Student: A phenylalanine stands out from a helix of this target, with arginines nearby. The protein is a methyltransferase FkbM domain-containing protein from Alphaproteobacteria, and the binder is a 74-residue minibinder.

Target: MLAGNQITARFKDALRPWASALPQFSGLPSWSRTMGVLKHHGFSPVTVFDIGVGYGTFPLYRAFPDAFYHLIDPAHESLAHMQRLARRLRCQVHPVALGDHEGTAMLEVRADIQESTLLEEVGPRRVRRHDRVPLRRFDMLFGPIMRPSLCKIDVQGAEQMVLAGMTGRLGEIDALIIETSTIATVQGGAEIGAIVRFLAEHGFALTDIVGLRRRPLDGATAQLDLLFVPNKAPPRSDRRWAANA

Starting binder: MKKVRNIIRVKKESGEIVELYNELVDVNADEDKLIDELVDKITAAAKEHGVNVDNEIGYFVAKVLDILEEERKK

Structure prediction before any mutation:
């Protein structure tokens, strides 16, 4: 089942005679595993930015239910979901897009018909339109941040524009989860290499894979949700492979 | 009272269909309790079946709530 001496040492650290069933690295990345790592190091954000809320980032809300949330999404459909979340979370709702300048932007709104295998009760329906939405810079919209802070960015390709609008504020972010693409598209400005490089230049290290998505075309891993933390953050200060207790 | 059966199934890359949720739900159920139940049961079922639906949980919650709202209007 488990391969190599490194795996055997891990079971020994678990202090259970039959703990060979403890999966160390097996299975897919998950939000719960990443949140567990952060919590293990005492991370408990007081402020969370959910940029690109969509239907709701429930693994995040489950992990940190008591944080103050900034829910940010320009889509009209998302506004109803954010208002519903506002009855459950300490939060402020921002029906705006974040980007690299102040103004307006054109939002392409789509129903995700390609998720039909996830819809047993209602047949898929695709709706496509363009909406004019407010465009704000992160650094113009938000004042000083109560820390520790966590920022999640999932805006379907515009992640680098969001980062450009918050570059001077990155020192106030203690954990960053961001969607990246491995396979570029015509609209795909969120290339993983560029994101990793940009964040490294600003003192953030890639620290975990939070999730992945395989594209239906051929099964390639086309998207990765990545955790970045400051270079000296607690998850990175302990370099041991396994505990010795 | 009026109840609606809500069923959530997902198709794995293998073609296997797994069921994440199948409950009769009161159309007037407490929304907060229902959301907690949905998130908990879907997360547990996904883990049991070796699938990751972290990015889809919000969609599932929204669809169930929309279905119940539509049924309340009838």
């Amino acid at each position: 089942m488990l391969a190599g001496n490194q795996i055997t040492a891990r079971f020994k650290d678990a202090l259970r005679p039959w703990a060979s069933a403890l999966p160390q690295f097996s299975g897919l990345p998950s939000w719960s595993r990443t949140m567990g790592v952060l919590k293990h190091h005492g991370f408990s954000p007081v402020t969370v930015f959910d940029i690109g809320v969509g239907y709701g980032t429930f693994p995040l809300y489950r992990a940190f239910p008591d944080a103050f949330y900034h829910l940010i999404d320009p889509a009209h459909e998302s506004l109803a979901h954010m208002q519903r979340l506002a009855r459950r979370l300490r939060c402020q709702v921002h029906p705006v897009a974040l980007g690299d300048h102040e103004g307006t932007a054109m939002l392409e709104v789509r129903a995700d018909i390609q998720e039909s295998t996830l819809l047993e009760e209602v047949g898929p329906r695709r709706v496509r339109r363009h909406d004019r939405v407010p465009l704000r810079r992160f650094d113009m919209l938000f004042g000083p941040i109560m820390r520790p802070s966590l920022c999640k960015i999932d805006v379907q390709g515009a992640e680098q524009m969001v980062l450009a609008g918050m570059t001077g504020r990155l020192g106030e972010i203690d954990a960053l989860i961001i969607e990246t693409s491995t396979i570029a598209t015509v609209q795909g400005g969120a290339e993983i290499g560029a994101i990793v490089r940009f964040l490294a230049e600003h003192g953030f290290a890639l620290t975990d894979i939070v999730g992945l998505r395989r594209r239906p075309l051929d099964g390639a891993t086309a998207q990765l949700d990545l955790l970045f933390v400051p270079n000296k953050a607690p998850p990175r200060s302990d370099r041991r492979w396994a505990a010795n207790a | 009272m009026k109840k609606v059966r809500n069923i959530i199934r997902v198709k794995k890359e293998s073609g296997e269909i797994v069921e994440l949720y199948n409950e009769l739900v009161d159309v007037n159920a407490d929304e907060d309790k229902l959301i907690d139940e949905l998130v908990d049961k879907i997360t547990a079922a996904a883990k049991e079946h070796g699938v990751n639906v972290d990015n889809e949980i919000g969609y599932f919650v929204a669809k169930v709530l929309d279905i119940l709202e539509e049924e309340r209007k009838k």

Tutor: That is the target's F58. All structures and outcomes here are a model's predictions, plausible but untested. Each mutant is compared with the parent, the best binder so far.

Student: Binder I35 rests against target F58 and R88, T43 hydrogen-bonds to target R62, and Y59 lies against target Y55. Do I35K, T43V and Y59M strengthen binding?

Tutor: No, predicted binding weakens sharply, and no reliable complex emerges. Lysine may repel target R88 and valine cannot keep the hydrogen bond, but the effects are inseparable.

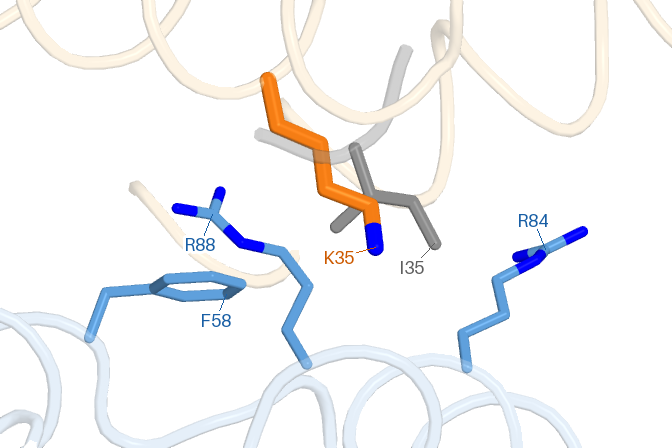
I35K near target F58, R84 and R88, with the old side chain gray, the new one orange and target residues blue. These views use one predicted model apiece and draw its polar contacts as dashes; some don't hold up in repeat predictions, and the text doesn't count them.

Student: Binder E13 contacts target R214, D40 pairs with target R62, and G58 grazes target Y55, G56 and F58. With E13K, D40N and G58L, is binding more or less avid?

Tutor: Far less avid, the model predicts, with no clear placement. Two acids facing arginines are gone, and leucine may not fit where glycine sat.

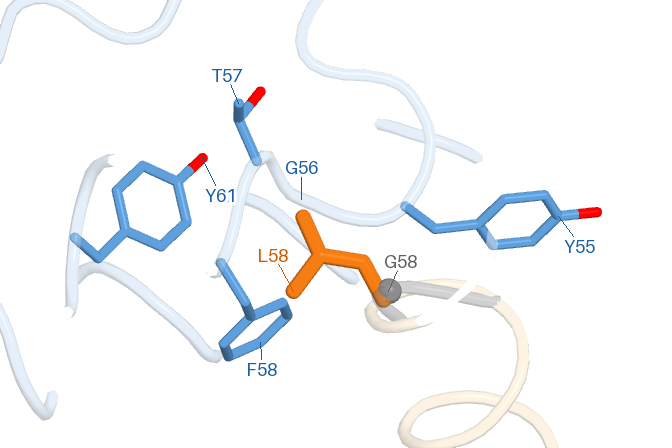
G58L on the parent's pose, near target Y55, G56 and F58.

Student: Binder Y59 meets target Y55, while K63 has no regular partner. Is Y59F with K63R an improvement or a regression?

Tutor: Neither; it is predicted to perform on par, so the parent stays. The binder moves somewhat, F59 still meets target Y55, and R63 remains unpaired. The tyrosine hydroxyl seems dispensable.

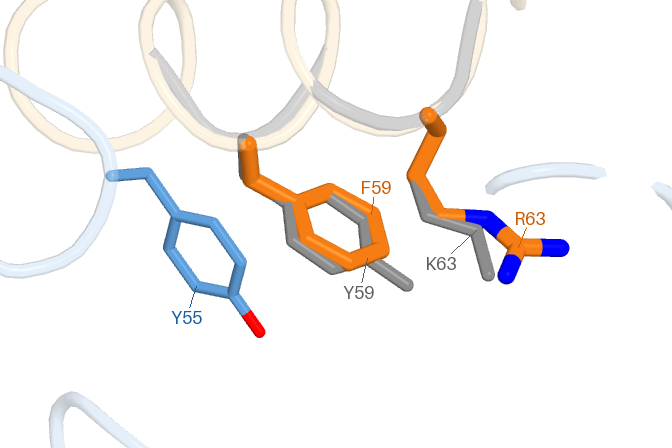
Y59F and K63R near target Y55, with the old binder on the new pose.

Student: Binder N52 hydrogen-bonds to target P29's backbone, F60 is unengaged, and V61 touches target F58. Do N52T, F60I and V61W bind more tightly?

Tutor: No, much less tightly by prediction, with no trustworthy arrangement. Tryptophan could crowd target F58, though the other mutations may contribute.

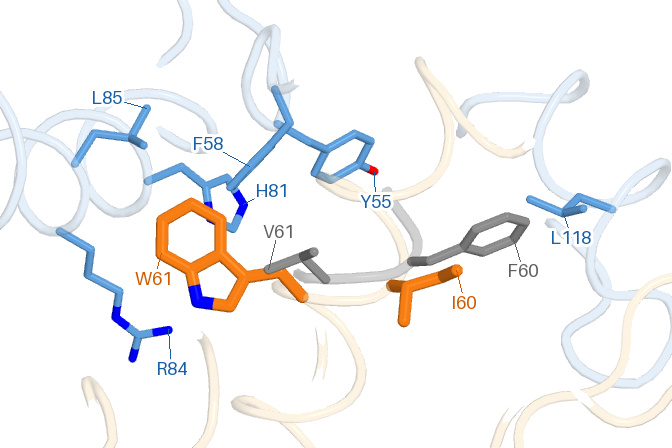
V61W and F60I near target Y55, F58, H81 and R84.

Student: Binder I8 and K11, on the first strand, make no lasting target contact. Pick the word for I8M with K11L: stronger or weaker?

Tutor: Much weaker, as modelled. The binder finds no convincing position, and the contacts do not explain why.

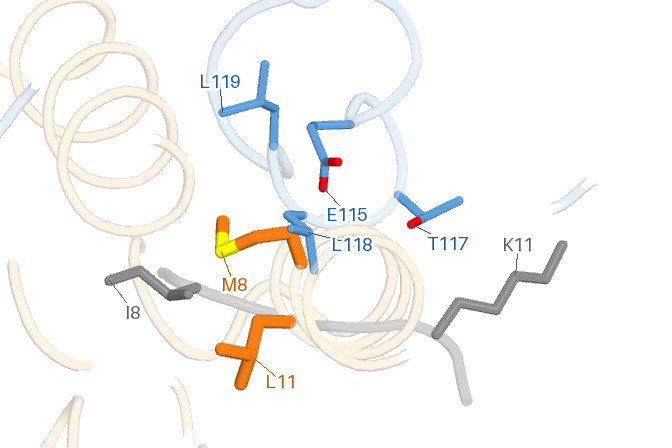
K11L and I8M on the parent's pose, near target E115, T117, L118 and L119.

Student: Binder E56, like K11, has no steady partner. Do K11E and E56D bring stronger binding?

Tutor: No, computed binding falls steeply and the complex becomes uncertain. No lost contact accounts for it.

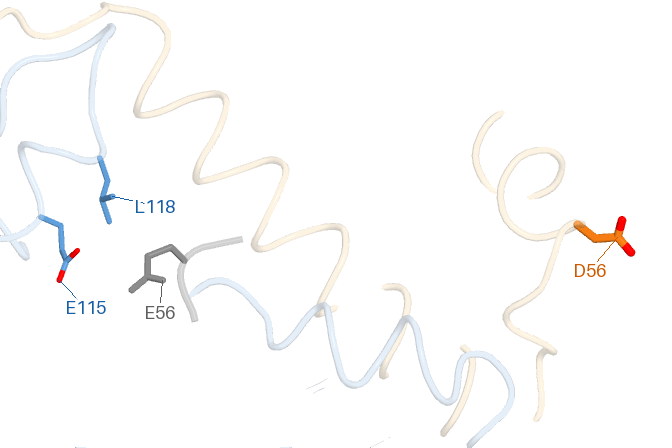
E56D on the parent's pose, near target E115 and L118.

Student: Binder R9 brushes target T117 and L118, while V39 and I57 lean on target F58. Do R9Q, V39L and I57L make binding more or less avid?

Tutor: More avid, by prediction, and this becomes the parent. The binder sits differently, with Q9 just reaching target R10. Both leucines keep target F58, L39 adding target R62 and L57 adding P59. They plausibly cover this patch better, though removing a positive charge may also help.

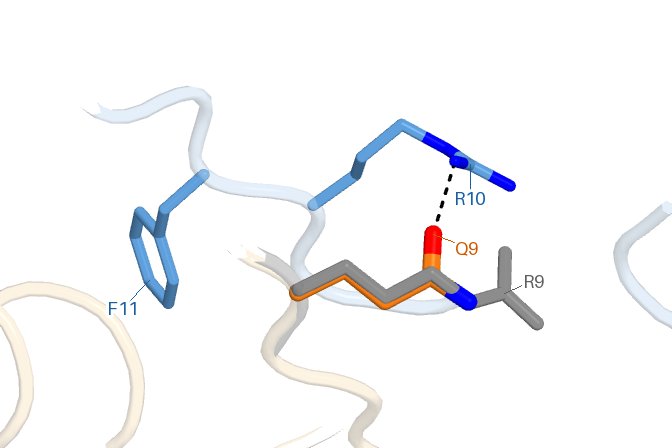
R9Q near target R10 and F11, with the old binder on the new pose.

Student: In this parent, R5 contacts target T8, K12 skims target W18, and A62 sits against target Y55. Are R5M, K12N and A62G an improvement or a regression?

Tutor: A large predicted regression, without a dependable pose. Glycine removes the methyl group facing target Y55 and may loosen the helix, but it is only one suspect.

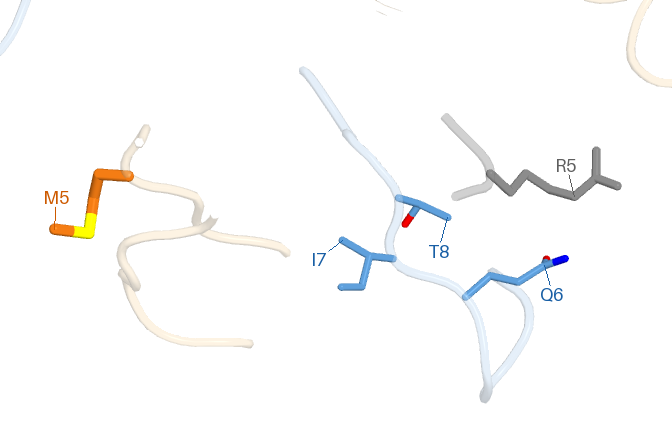
R5M on the parent's pose, near target Q6, I7 and T8.

Student: Binder E31 forms a salt bridge with target R87, E56 is unengaged, and E71 grazes target I7. Do E31I, E56D and E71L bind more tightly?

Tutor: No, less tightly in the model. I31 loses its partner, while D56 and L71 only brush target F11 and N5, respectively. The missing salt bridge is a likely cost.

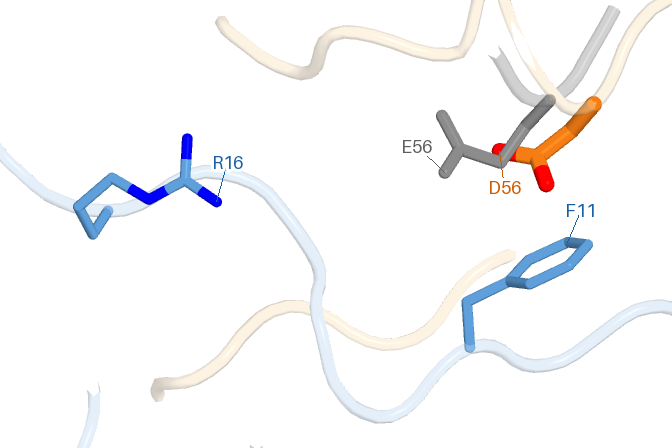
E56D near target F11 and R16.

Student: Binder D36 pairs with target R88, D66 with target R84, and E56 with nothing. For D36Y, E56W and D66E, stronger or weaker?

Tutor: Predicted far weaker, with no credible docking. Tyrosine cannot replace the charge facing target R88, and the added bulk may be hard to accommodate.

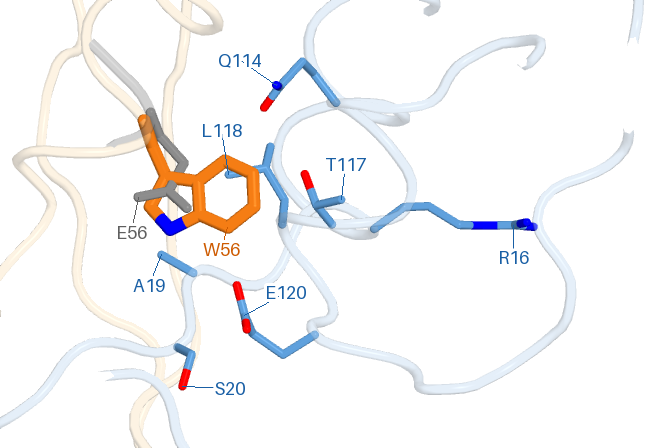
E56W near target R16, S20, Q114 and L118.

Student: Binder I7 bonds backbone to backbone with target A9, and D40 pairs with target R62. Do I7Y and D40L strengthen binding?

Tutor: No, predicted binding weakens. Y7 merely skims target N5 and T8, and L40 has no consistent contact. Either the lost strand bond or the lost charge pair could be responsible.

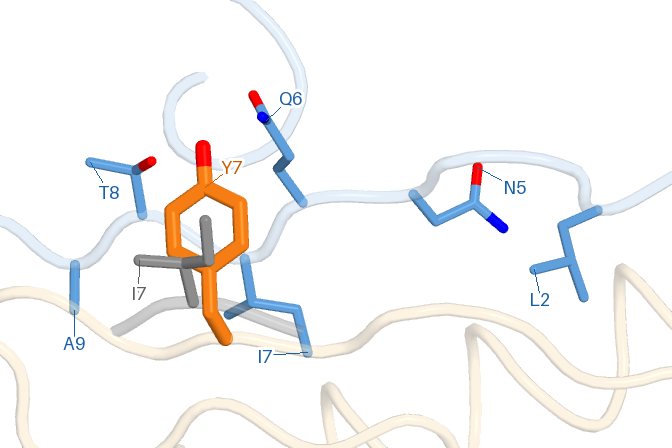
I7Y near target N5, I7, T8 and A9.

Student: Binder N6 is unengaged, K11 grazes target W18, and I35 touches target R88. With N6Q, K11E and I35T, is binding more or less avid?

Tutor: More avid in the prediction, so all three carry forward. The binder repositions: Q6 brushes target I7, E11 forms a salt bridge with target R10, and T35 meets both target F58 and R88. An acid plausibly suits that arginine, yet K11E also appeared in a much poorer mutant, so context seems to matter.

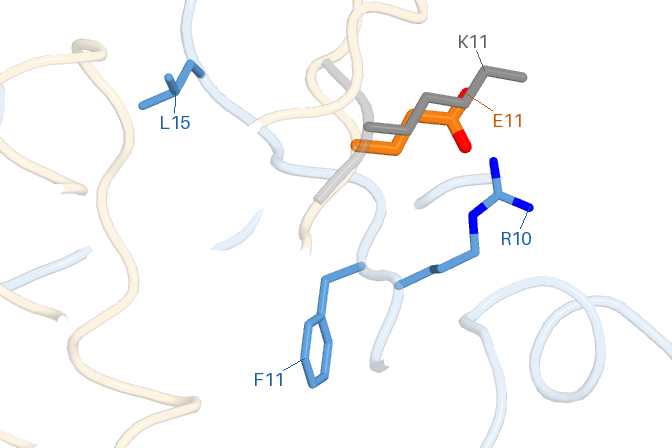
K11E near target R10, F11 and L15.

Student: Now binder I7 touches target Q6 and bonds to target I7's backbone, E13 skims target R16 and P17, and V61 meets target F58. Are I7T, E13R and V61A an improvement or a regression?

Tutor: A severe regression, as computed. T7 loses the backbone bond, R13 grazes target W18, R215 and G219, and A61 still reaches target F58. Arginine may be unwelcome among arginines, and alanine probably covers less of the ring.

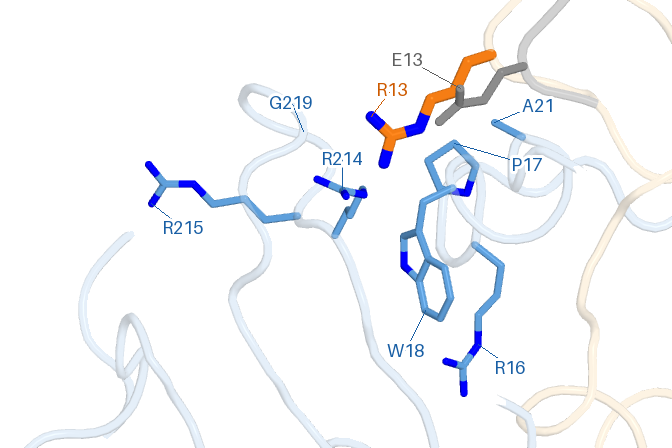
E13R near target R16, W18, R215 and G219.

Student: Binder E11 pairs with target R10, and E13 lies lightly against target R16 and P17. Do E11D and E13Q bind more tightly?

Tutor: No, far less tightly by prediction, and the placement becomes unreliable. Aspartate may fall short of target R10, while glutamine removes a charge near target R16.

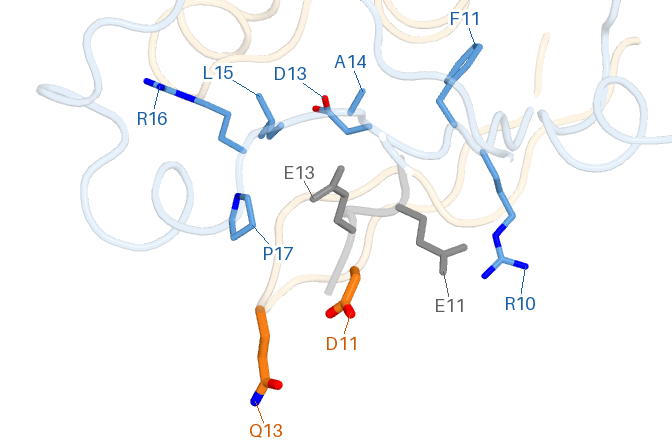
E13Q and E11D on the parent's pose, near target R10, L15, R16 and P17.

Student: Binder I8 has no regular partner, and I67 rests on target I7. For I8V with I67S, stronger or weaker?

Tutor: Stronger, the model predicts, making this the parent. Neither new residue keeps a target contact, so the contacts leave the gain unexplained.

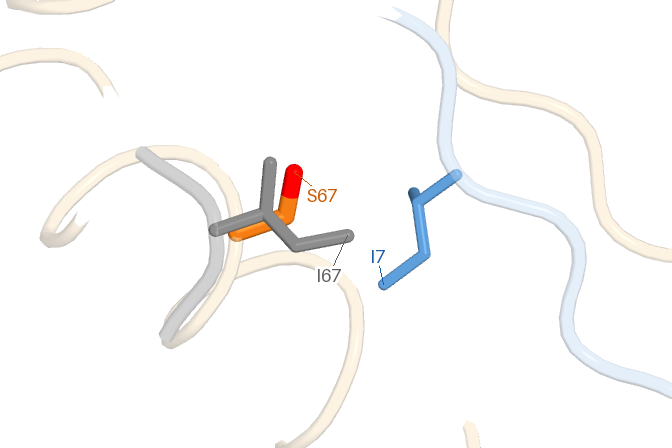
I67S near target I7.

Student: Here binder I7 bonds to target A9's backbone, while V8 and E71 are unengaged. Do I7W, V8F and E71N bring stronger binding?

Tutor: No; predicted binding about matches the parent's, which stays. The binder shifts and none of the new residues holds the target. That backbone bond is apparently not essential here.

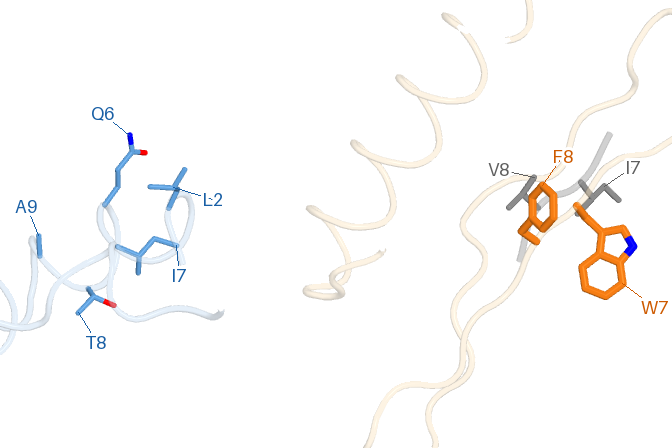
I7W and V8F near target Q6, I7, T8 and A9.

Student: Binder Q6 has no lasting contact, and D32 pairs with target R88. Do Q6L and D32P make binding more or less avid?

Tutor: Much less avid, as modelled. P32 only skims target R87 and R88. L6 meets target I7, and binder I7, Q9 and Y59 gain contacts too, but these apparently cannot offset the lost salt bridge or any distortion from proline.

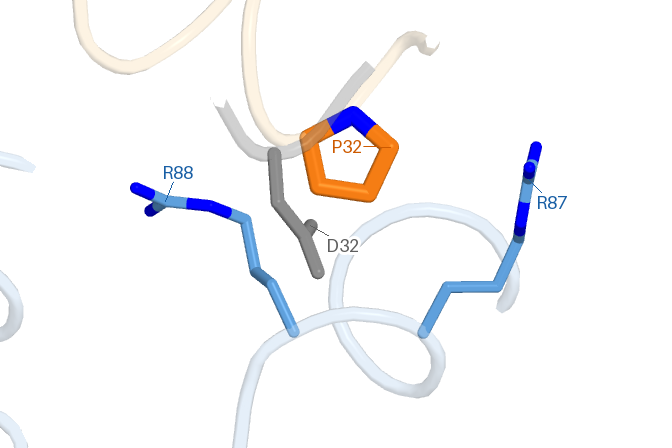
D32P near target R87 and R88.

Student: Binder D54 touches target W31 and P59 and hydrogen-bonds to W31's backbone, while L57 contacts target F58 and P59. Is D54E with L57M an improvement or a regression?

Tutor: A predicted improvement, and both are kept. E54 lies against target S30 and W31, bonding to the backbones of W31 and S32 and to the S32 side chain. M57 keeps leucine's partners. As the binder shifts, its Q6 and I7 gain hydrogen bonds to target T8. Glutamate's longer reach may help, though neither mutation is tested alone.

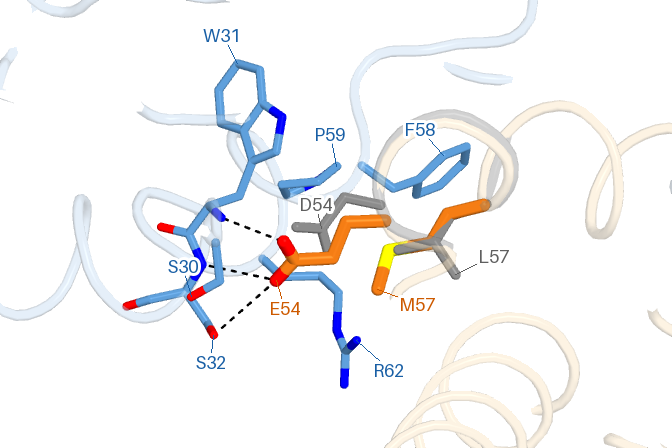
D54E and L57M near target S30, W31, S32, F58 and P59.

Student: Which design is best overall?

Tutor: That last mutant, predicted to bind far better than the start, in a confidently modelled complex. It carries N6Q, I8V, R9Q, K11E, I35T, V39L, D54E, I57M and I67S.

Final binder: MKKVRQIVQVEKESGEIVELYNELVDVNADEDKLTDELLDKITAAAKEHGVNVENEMGYFVAKVLDSLEEERKK

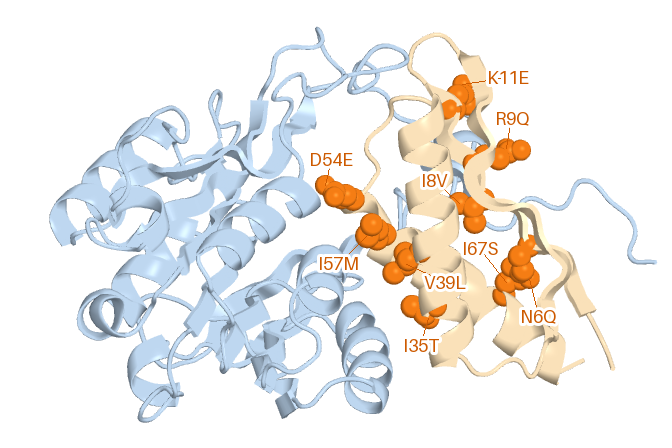
The final complex, target pale blue and binder pale orange, with side chains that differ from the start as orange spheres.

Student: So what does this target want?

Tutor: The predictions favor small to medium, uncharged side chains around target F58: binder T35, L39, M57 and V61. Binder A62 and an aromatic ring at 59 meet target Y55.

Around that patch they favor acids facing the target's arginines: binder E31 with R87, D32 and D36 with R88, D40 with R62, and D66 and E69 with R84. Binder E54 supplies hydrogen bonds at target W31 and S32.

The binder's first strand and the following loop pair through the backbone with target T8 to D13, placing binder E11 by target R10 and E13 by target R16.

The predictions discourage removing the acids at binder 31, 32, 36 or 40, putting positive charge at 13 or 35, and adding great bulk at 58 or 61. Since the mutations come in groups, each of these cautions is an inference.